Mutating a nanobody against ribosomal protein bL17

The starting design is a 116-residue nanobody, modelled against a largely helical face of bL17, a protein of the bacterial large ribosomal subunit. All structures and changes in binding described here are computed predictions, and none has been checked by experiment.

Target sequence: MRHRNTKRKLGRKTGPRVSMLRNLVESVILYESIQTTKAKAKEARKIVEKLITIGKKGDLASRRQLMKYLYTDLSVKKILEVLAPKYKNRKGGYTRVTLLGTRKGDGAEIVKLELV

Starting nanobody: EVQLVESGGGLVQAGGSLRLSCAASGSISGIYLMGWYRQAPGKQRVVVASILRRSLTYYSNSVKGRFTISRDNAKNTVYLQMNSLKPEDTAVYYCWLRRSVDSQYWGQGTQVTVSS

This is the structural model for those sequences.
């Protein structure tokens, strides 16, 4: 399975990795700050910013797009009712990545991914 | 870690009201989701209501309009005002707290019984 090897850009279904990434994205939306590896933060960051941009449109089609990705109604509401208004006059750059250090076992860079 | 203590359950006639409280203690920081689940005899535990911070709320369709969730962040306490109670609201109600990543905590449960 792709979650255990280097070919993470295959165009095929990769359920466990996709599910993990969706969980990270939803956590950033709900809790506004997470700690994770730099690699995961880079992937999650792109999606978080895309979802916020979709939410700024505010129409029914945008709500349906958010619901396809996010697991909970509360996270969709957070984007539409809190984050989209907050970032109304901002063109991207809704997130920040801060280096926290390296993990001792494998040397992976650990970062904080948070909303600005 | 985090401890949750519920109170306010009991026996009430249909049409009546109850107010549940849940106090959270321990190592609590940042943004948390708090809420209530319920479990009727022989059924799965299901969400009733949840709240993020003070104002972003979710209600299941079966309780929308009758129940109100609120939160006192200074006391780390969540409340569930239950009005217009029906016999089908009879269940053990569990306080629930979820913080970032895959951490969640449950209270011991409080019995709510609504008699005809």
């Amino acid at each position: 399975m792709r979650h255990r090897n280097t070919k993470r850009k295959l165009g095929r279904k990769t359920g466990p990795r996709v599910s993990m990434l969706r969980n990270l994205v939803e956590s950033v939306i709900l809790y506004e700050s997470i700690q994770t590896t730099k690699a995961k933060a880079k992937e999650a960051r792109k999606i978080v910013e895309k979802l916020i941009t979709i939410g700024k449109k505010g129409d029914l089609a945008s709500r349906r797009q958010l619901m396809k990705y996010l697991y909970t109604d509360l996270s969709v509401k957070k984007i539409l009712e809190v984050l989209a208004p907050k970032y109304k006059n901002r063109k991207g750059g809704y997130t920040r990545v801060t280096l926290l250090g390296t993990r001792k076992g494998d040397g992976a860079e650990i970062v904080k991914l948070e909303l600005v | 870690e985090v401890q949750l203590v519920e109170s306010g359950g009991g026996l009430v006639q249909a049409g009546g009201s109850l107010r549940l409280s849940c106090a959270a203690s321990g190592s609590i920081s940042g943004i948390y989701l708090m809420g209530w689940y319920r479990q009727a005899p022989g059924k799965q535990r299901v969400v009733v209501a949840s709240i993020l911070r003070r104002s972003l709320t979710y209600y299941s369709n079966s309780v929308k309009g009758r129940f109100t969730i609120s939160r006192d962040n200074a006391k780390n306490t969540v409340y569930l005002q239950m009005n217009s109670l029906k016999p089908e609201d009879t269940a053990v109600y569990y306080c629930w707290l979820r913080r970032s990543v895959d951490s969640q905590y449950w209270g011991q449960g409080t019995q709510v019984t609504v008699s005809s």

Residues are numbered sequentially along each chain, without antibody numbering. In the nanobody's CDR1 loop, I31 rests against target Y31 and E32, and L33 against target L74. In CDR2, L52 meets target L30 and K78, while L56 lies against target L74, K77 and K78. Next along the loop, T57 makes a backbone hydrogen bond to target K77, and Y58 touches target D73. Mutations are always in the nanobody, and each design is made from and compared with the parent, meaning the best design so far.

The first design carries L52Q, at the CDR2 leucine that contacts target L30 and K78. It ranks far worse than the parent, and no reliable binding pose emerges. Glutamine probably puts a polar amide where the target offers a leucine and the hydrocarbon stem of a lysine, both better suited to a nonpolar partner.

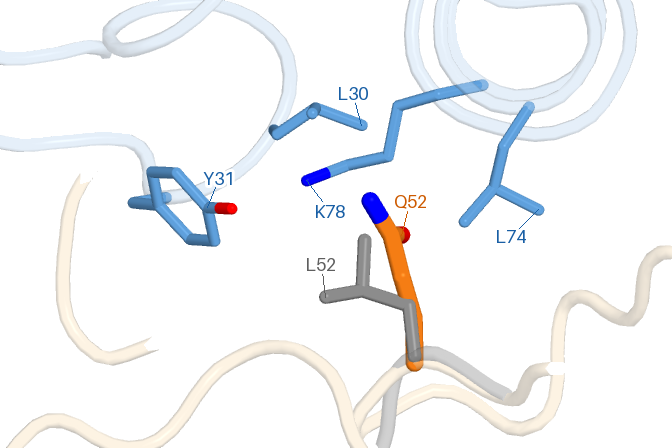
L52Q overlaid on the parent's pose near target L30, Y31, L74 and K78, with the old side chain gray, the new one orange and target residues blue. Each close-up shows one of several predicted models, with close polar atoms joined by dashes; the text counts only contacts that most of the models share.

I31F puts an aromatic ring in place of the CDR1 isoleucine beside target Y31 and E32. This is predicted to impair binding severely, and the nanobody's placement becomes uncertain. The ring may be too bulky for this spot.

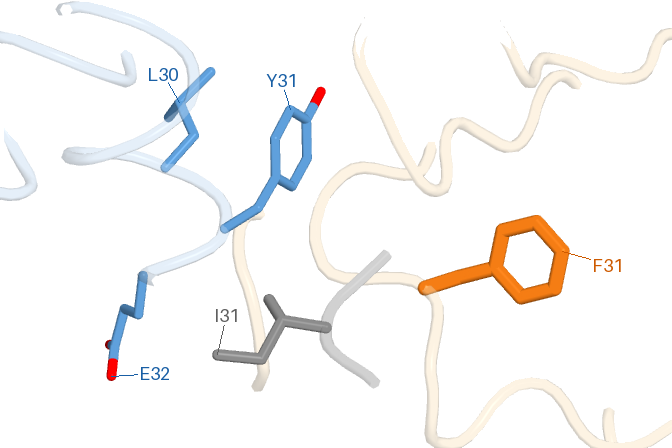
I31F overlaid on the parent's pose, with target L30, Y31 and E32.

In CDR3, S100Y enlarges a serine that only grazes target Y31. The design is far inferior by the score and has no dependable pose. A light contact need not mean spare room, and tyrosine may crowd the target or disturb the loop.

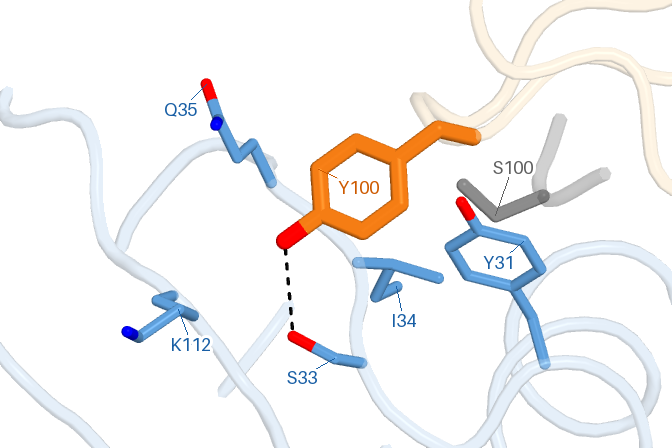
S100Y with target Y31, S33, I34, Q35 and K112.

L33N changes the CDR1 leucine that rests on target L74. It ranks worse, and the model cannot place it with confidence. Asparagine is close to leucine in size but polar, so it likely gives up a favorable contact between two hydrophobic side chains.

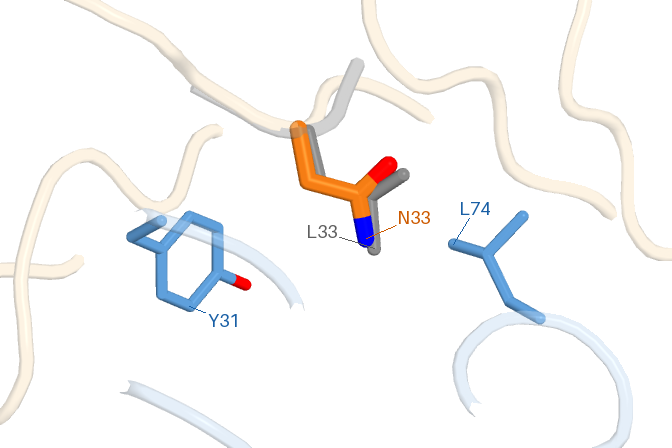
L33N with target Y31 and L74.

G30S/L52I/S103G touches all three loops. Nanobody G30 and S103 have no consistent contact with the target, whereas L52 sits against target L30 and K78. The combination is predicted to impair binding greatly and yields no settled pose. Isoleucine's different branching might fit poorly, but exchanging glycines also alters loop flexibility, so the cause cannot be assigned.

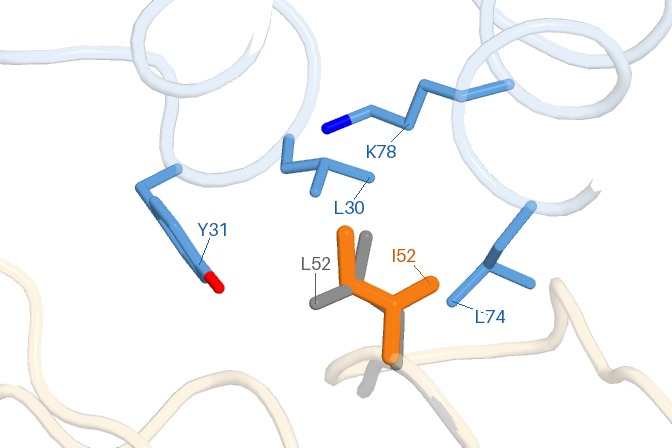
L52I overlaid on the parent's pose, with target L30, Y31, L74 and K78.

Y32D replaces a CDR1 tyrosine that just brushes target Y31. The design ranks far worse, with no trustworthy pose. So faint a contact does not explain the loss, though the ring may support its own loop, or a negative charge may be unwelcome near target E32.

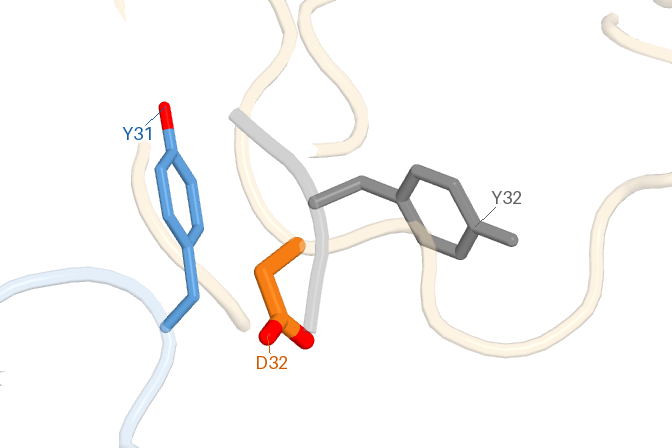
Y32D overlaid on the parent's pose, with target Y31.

I31N puts a small polar side chain at the CDR1 position that contacts target Y31 and E32. It is far superior by the score and becomes the parent. The pose shifts, and N31 touches only target Y31. Elsewhere, nanobody L33 gains contact with target L30, L52 with target Y31, and R98 with target T72. Since phenylalanine here ranks far below isoleucine, a plausible reading is that a smaller, less greasy residue lets the rest of the interface seat more fully.

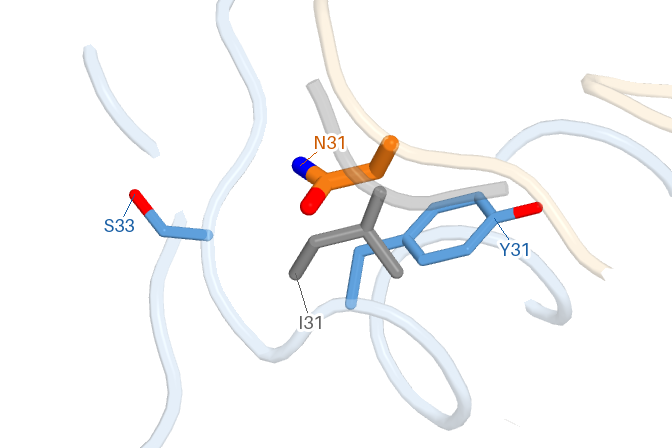
I31N with target Y31 and S33, the earlier binder laid onto the new pose.

N31I/L52V/Y58D restores isoleucine where N31 touches target Y31 and alters two CDR2 residues. Of these, L52 lies against target L30, Y31 and K78, and Y58 against target D73 and L74. The design ranks far worse and lacks a reliable pose. Each mutation could contribute: the first undoes the previous gain, valine has less reach than leucine, and aspartate brings a negative charge toward target D73.

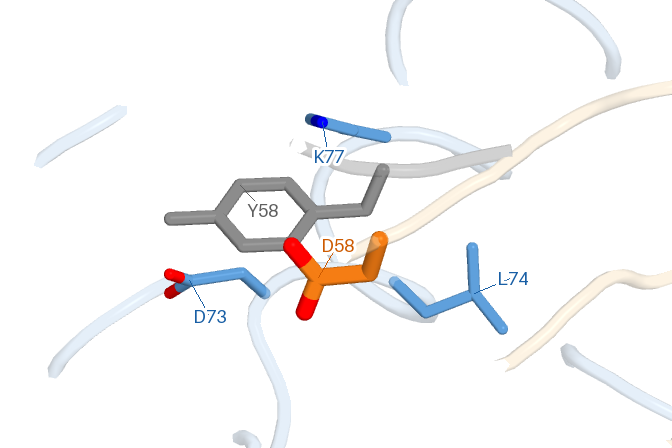
Y58D with target D73, L74 and K77.

L56I swaps one isomer for another at the CDR2 residue lying across target L74, K77 and K78. The change is predicted to impair binding sharply, and the pose is left undetermined. Isoleucine branches closer to the backbone, so this site probably depends on leucine's shape as well as its hydrophobicity.

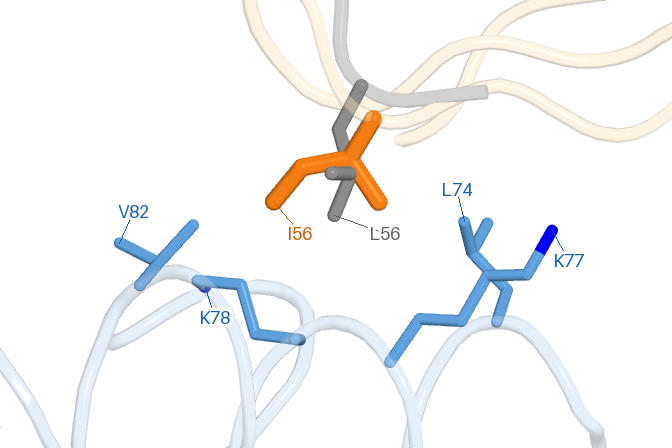
L56I with target L74, K77, K78 and V82.

T57E/R99L/V101H changes three residues that make backbone hydrogen bonds: T57 to target K77, R99 to target Y31, and V101 to target N23. The valine, in CDR3, also rests against target N23 and Y71. The design is far inferior by the score, with no convincing placement. Histidine may fit the valine's spot badly, but the charge changes at the other two positions could matter as much.

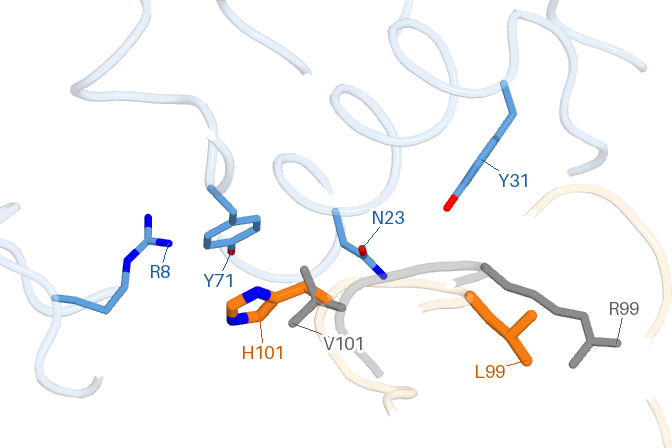
V101H and R99L with target R8, N23, Y31 and Y71.

R98Y replaces a CDR3 arginine that forms a salt bridge with target E26, makes a backbone hydrogen bond to target Y31 and touches target T72. It ranks better and becomes the parent, with I31N retained. The tyrosine hydrogen-bonds to target E26, keeps the backbone bond, and packs against target E26, L30 and T72. It seems to satisfy the glutamate while covering nonpolar surface better than arginine does.

The neighboring contacts rearrange too. Nanobody Y32 now presses on target Y31, while L33 gains a backbone hydrogen bond to that residue and a contact with target T72. Nanobody N31 loses its packing on target Y31, and the backbone bonds from R99 and V101 disappear.

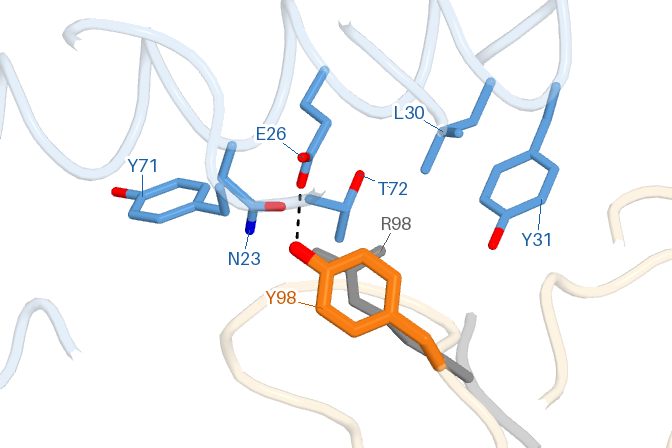
R98Y with target N23, E26, L30, Y31, Y71 and T72.

T57S/Y58G/Y98E trims T57, which has the backbone bond to target K77, and strips the side chain from Y58, beside target D73 and L74. It also replaces Y98, the partner of target E26, L30, Y31 and T72. The design ranks far worse, and no pose can be trusted. Glutamate facing target E26 would be expected to repel it, though losing the CDR2 ring is another possible cause.

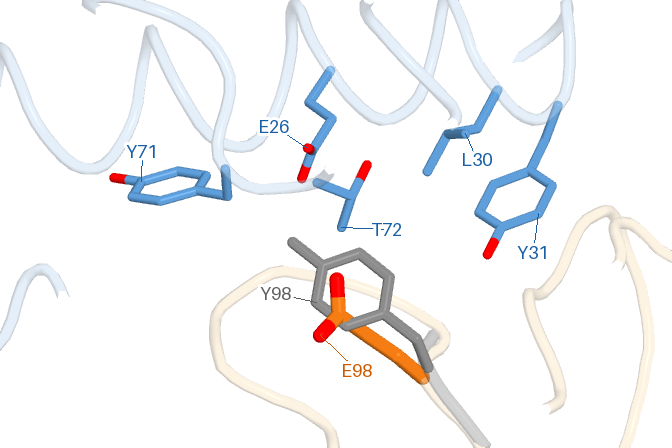
Y98E overlaid on the parent's pose, with target E26, L30, Y31, Y71 and T72.

L33N is now made in the current parent, where the leucine contacts target L30, T72 and L74 and has a backbone bond to target Y31. It is predicted to impair binding heavily, again without a dependable pose. The drop is larger than before, perhaps because the leucine now covers more hydrophobic surface.

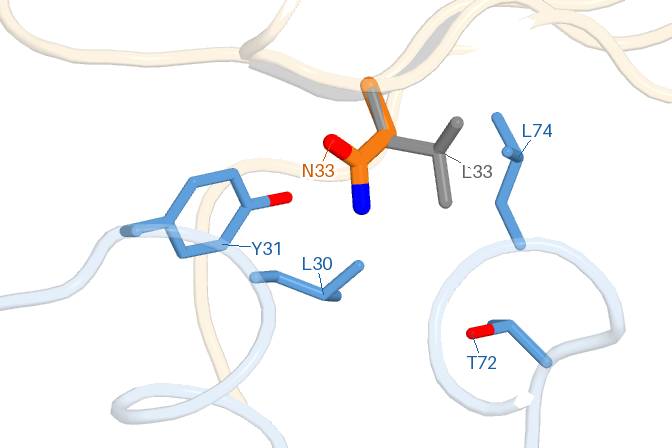
L33N overlaid on the parent's pose, with target L30, Y31, T72 and L74.

V101D puts a charge at the CDR3 valine that leans on target N23 and Y71. The design is far inferior by the score, and its placement is unresolved. Holding a carboxylate against the target's tyrosine ring likely costs it contact with water, a price valine does not pay.

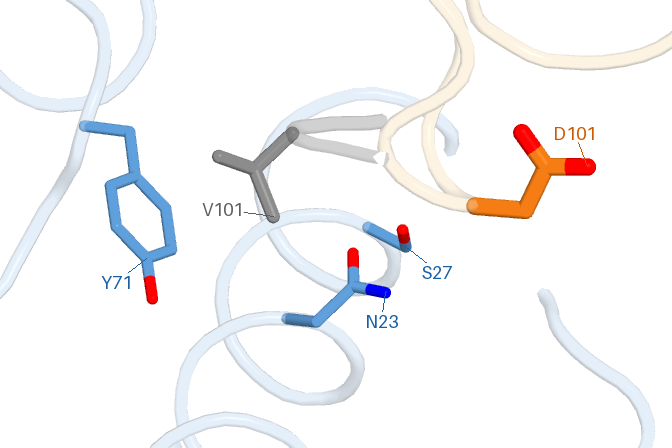
V101D overlaid on the parent's pose, with target N23, S27 and Y71.

T57M lengthens the CDR2 residue whose contact is a backbone hydrogen bond to target K77. It ranks about the same, so the parent keeps its threonine. Methionine preserves the bond and adds no contact, suggesting that the main chain does the work here. The earlier designs with glutamate or serine at this position carry other mutations and cannot test that idea.

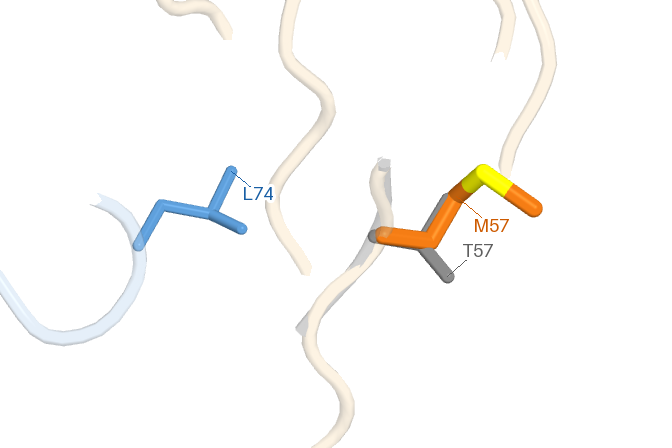
T57M with target L74.

L33H places an imidazole ring where leucine meets target L30, T72 and L74 and makes its backbone bond to target Y31. The design ranks far worse, with no credible pose. Like asparagine, histidine probably brings polar atoms into a patch that favors hydrocarbon.

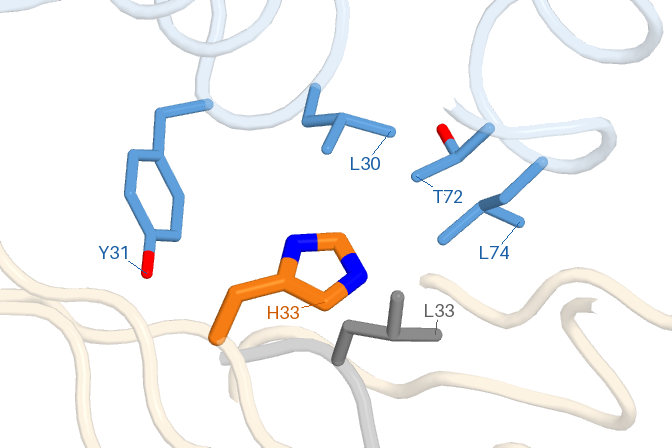
L33H overlaid on the parent's pose, with target L30, Y31, T72 and L74.

Y98H shrinks the CDR3 ring that hydrogen-bonds to target E26, packs against target E26, L30 and T72, and has a backbone bond to target Y31. It is inferior by the score. Histidine keeps both bonds and adds another to target Y31, and nanobody L52 picks up contacts with target L74 and K78. However, the packing at position 98 is gone. As in the comparison with arginine, tyrosine's advantage appears to lie in the surface it covers.

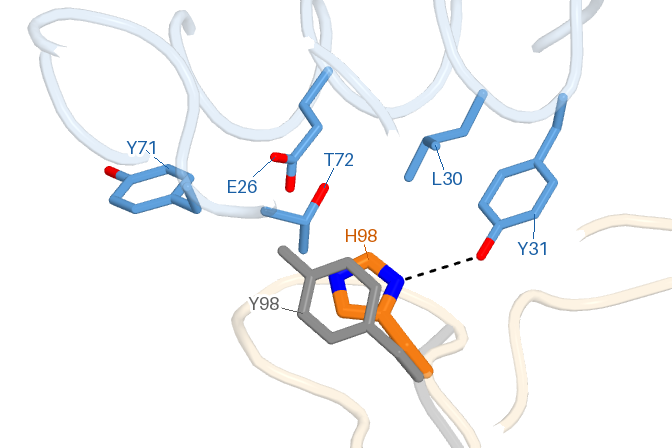
Y98H with target E26, L30, Y31, Y71 and T72.

Y58L/R99K/D102N changes the CDR2 tyrosine on target D73 and L74, along with two CDR3 residues. Of these, R99 only skims target S27 and Y31, and D102 skims target N23. The design is predicted to improve binding and becomes the parent. Each new residue keeps its predecessor's contacts, while nanobody L52 gains contact with target L74 and R53 forms a salt bridge with target E32. A small adjustment in how CDR2 sits may explain the gain, but no single mutation can be credited.

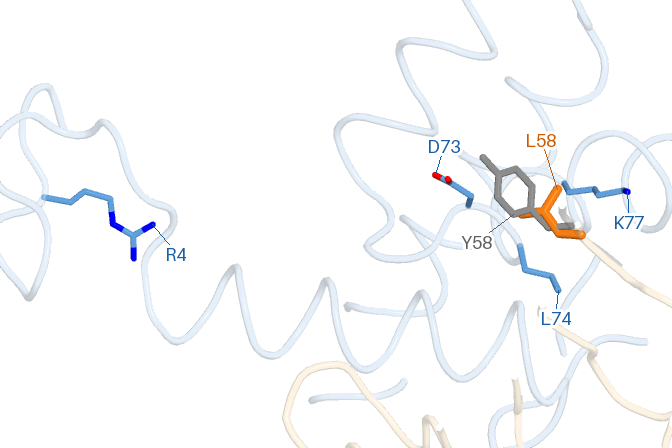
Y58L with target R4, D73, L74 and K77.

The best design overall is therefore I31N/Y58L/R98Y/R99K/D102N. It ranks far better than the starting nanobody, and its interface is predicted with confidence.

Final nanobody: EVQLVESGGGLVQAGGSLRLSCAASGSISGNYLMGWYRQAPGKQRVVVASILRRSLTLYSNSVKGRFTISRDNAKNTVYLQMNSLKPEDTAVYYCWLYKSVNSQYWGQGTQVTVSS

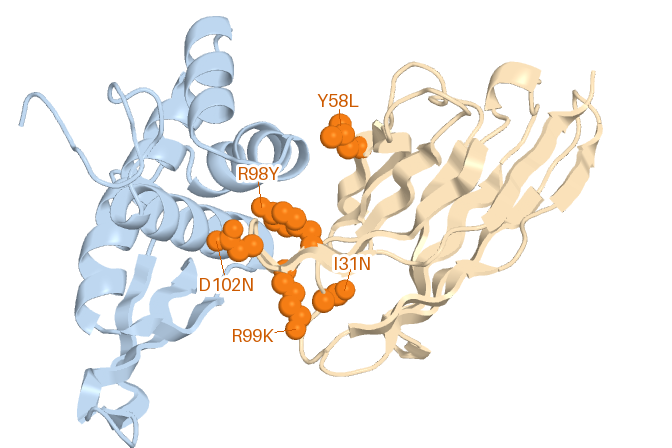
The final complex, with the target pale blue, the nanobody pale orange and the side chains that differ from the start as orange spheres.

The predictions favor a binder that covers target L30, Y31 and L74 and the stems of target K77 and K78 with well-fitted nonpolar side chains. Nanobody L33, L52 and L56 form this core, with L56 also reaching target V82. Polar replacements at 33 and 52 rank worse, as does even isoleucine at 56. At 98 the preferred residue is tyrosine, which both hydrogen-bonds to target E26 and packs against target L30 and T72. Valine suits position 101, against target N23 and Y71, and tyrosine suits position 32, against target Y31.

At the edges, asparagine is favored over larger hydrophobic residues at 31. Position 57 supplies a backbone bond to target K77 with either threonine or methionine, and 58 accepts tyrosine or, alongside R99K/D102N, leucine. Nanobody R53 pairs with target E32, although it also lies near the like charge of target K78. The predictions argue against a bulky ring at 31 or 100, aspartate at 32 or 101, and any trade of close packing in the core for polar groups.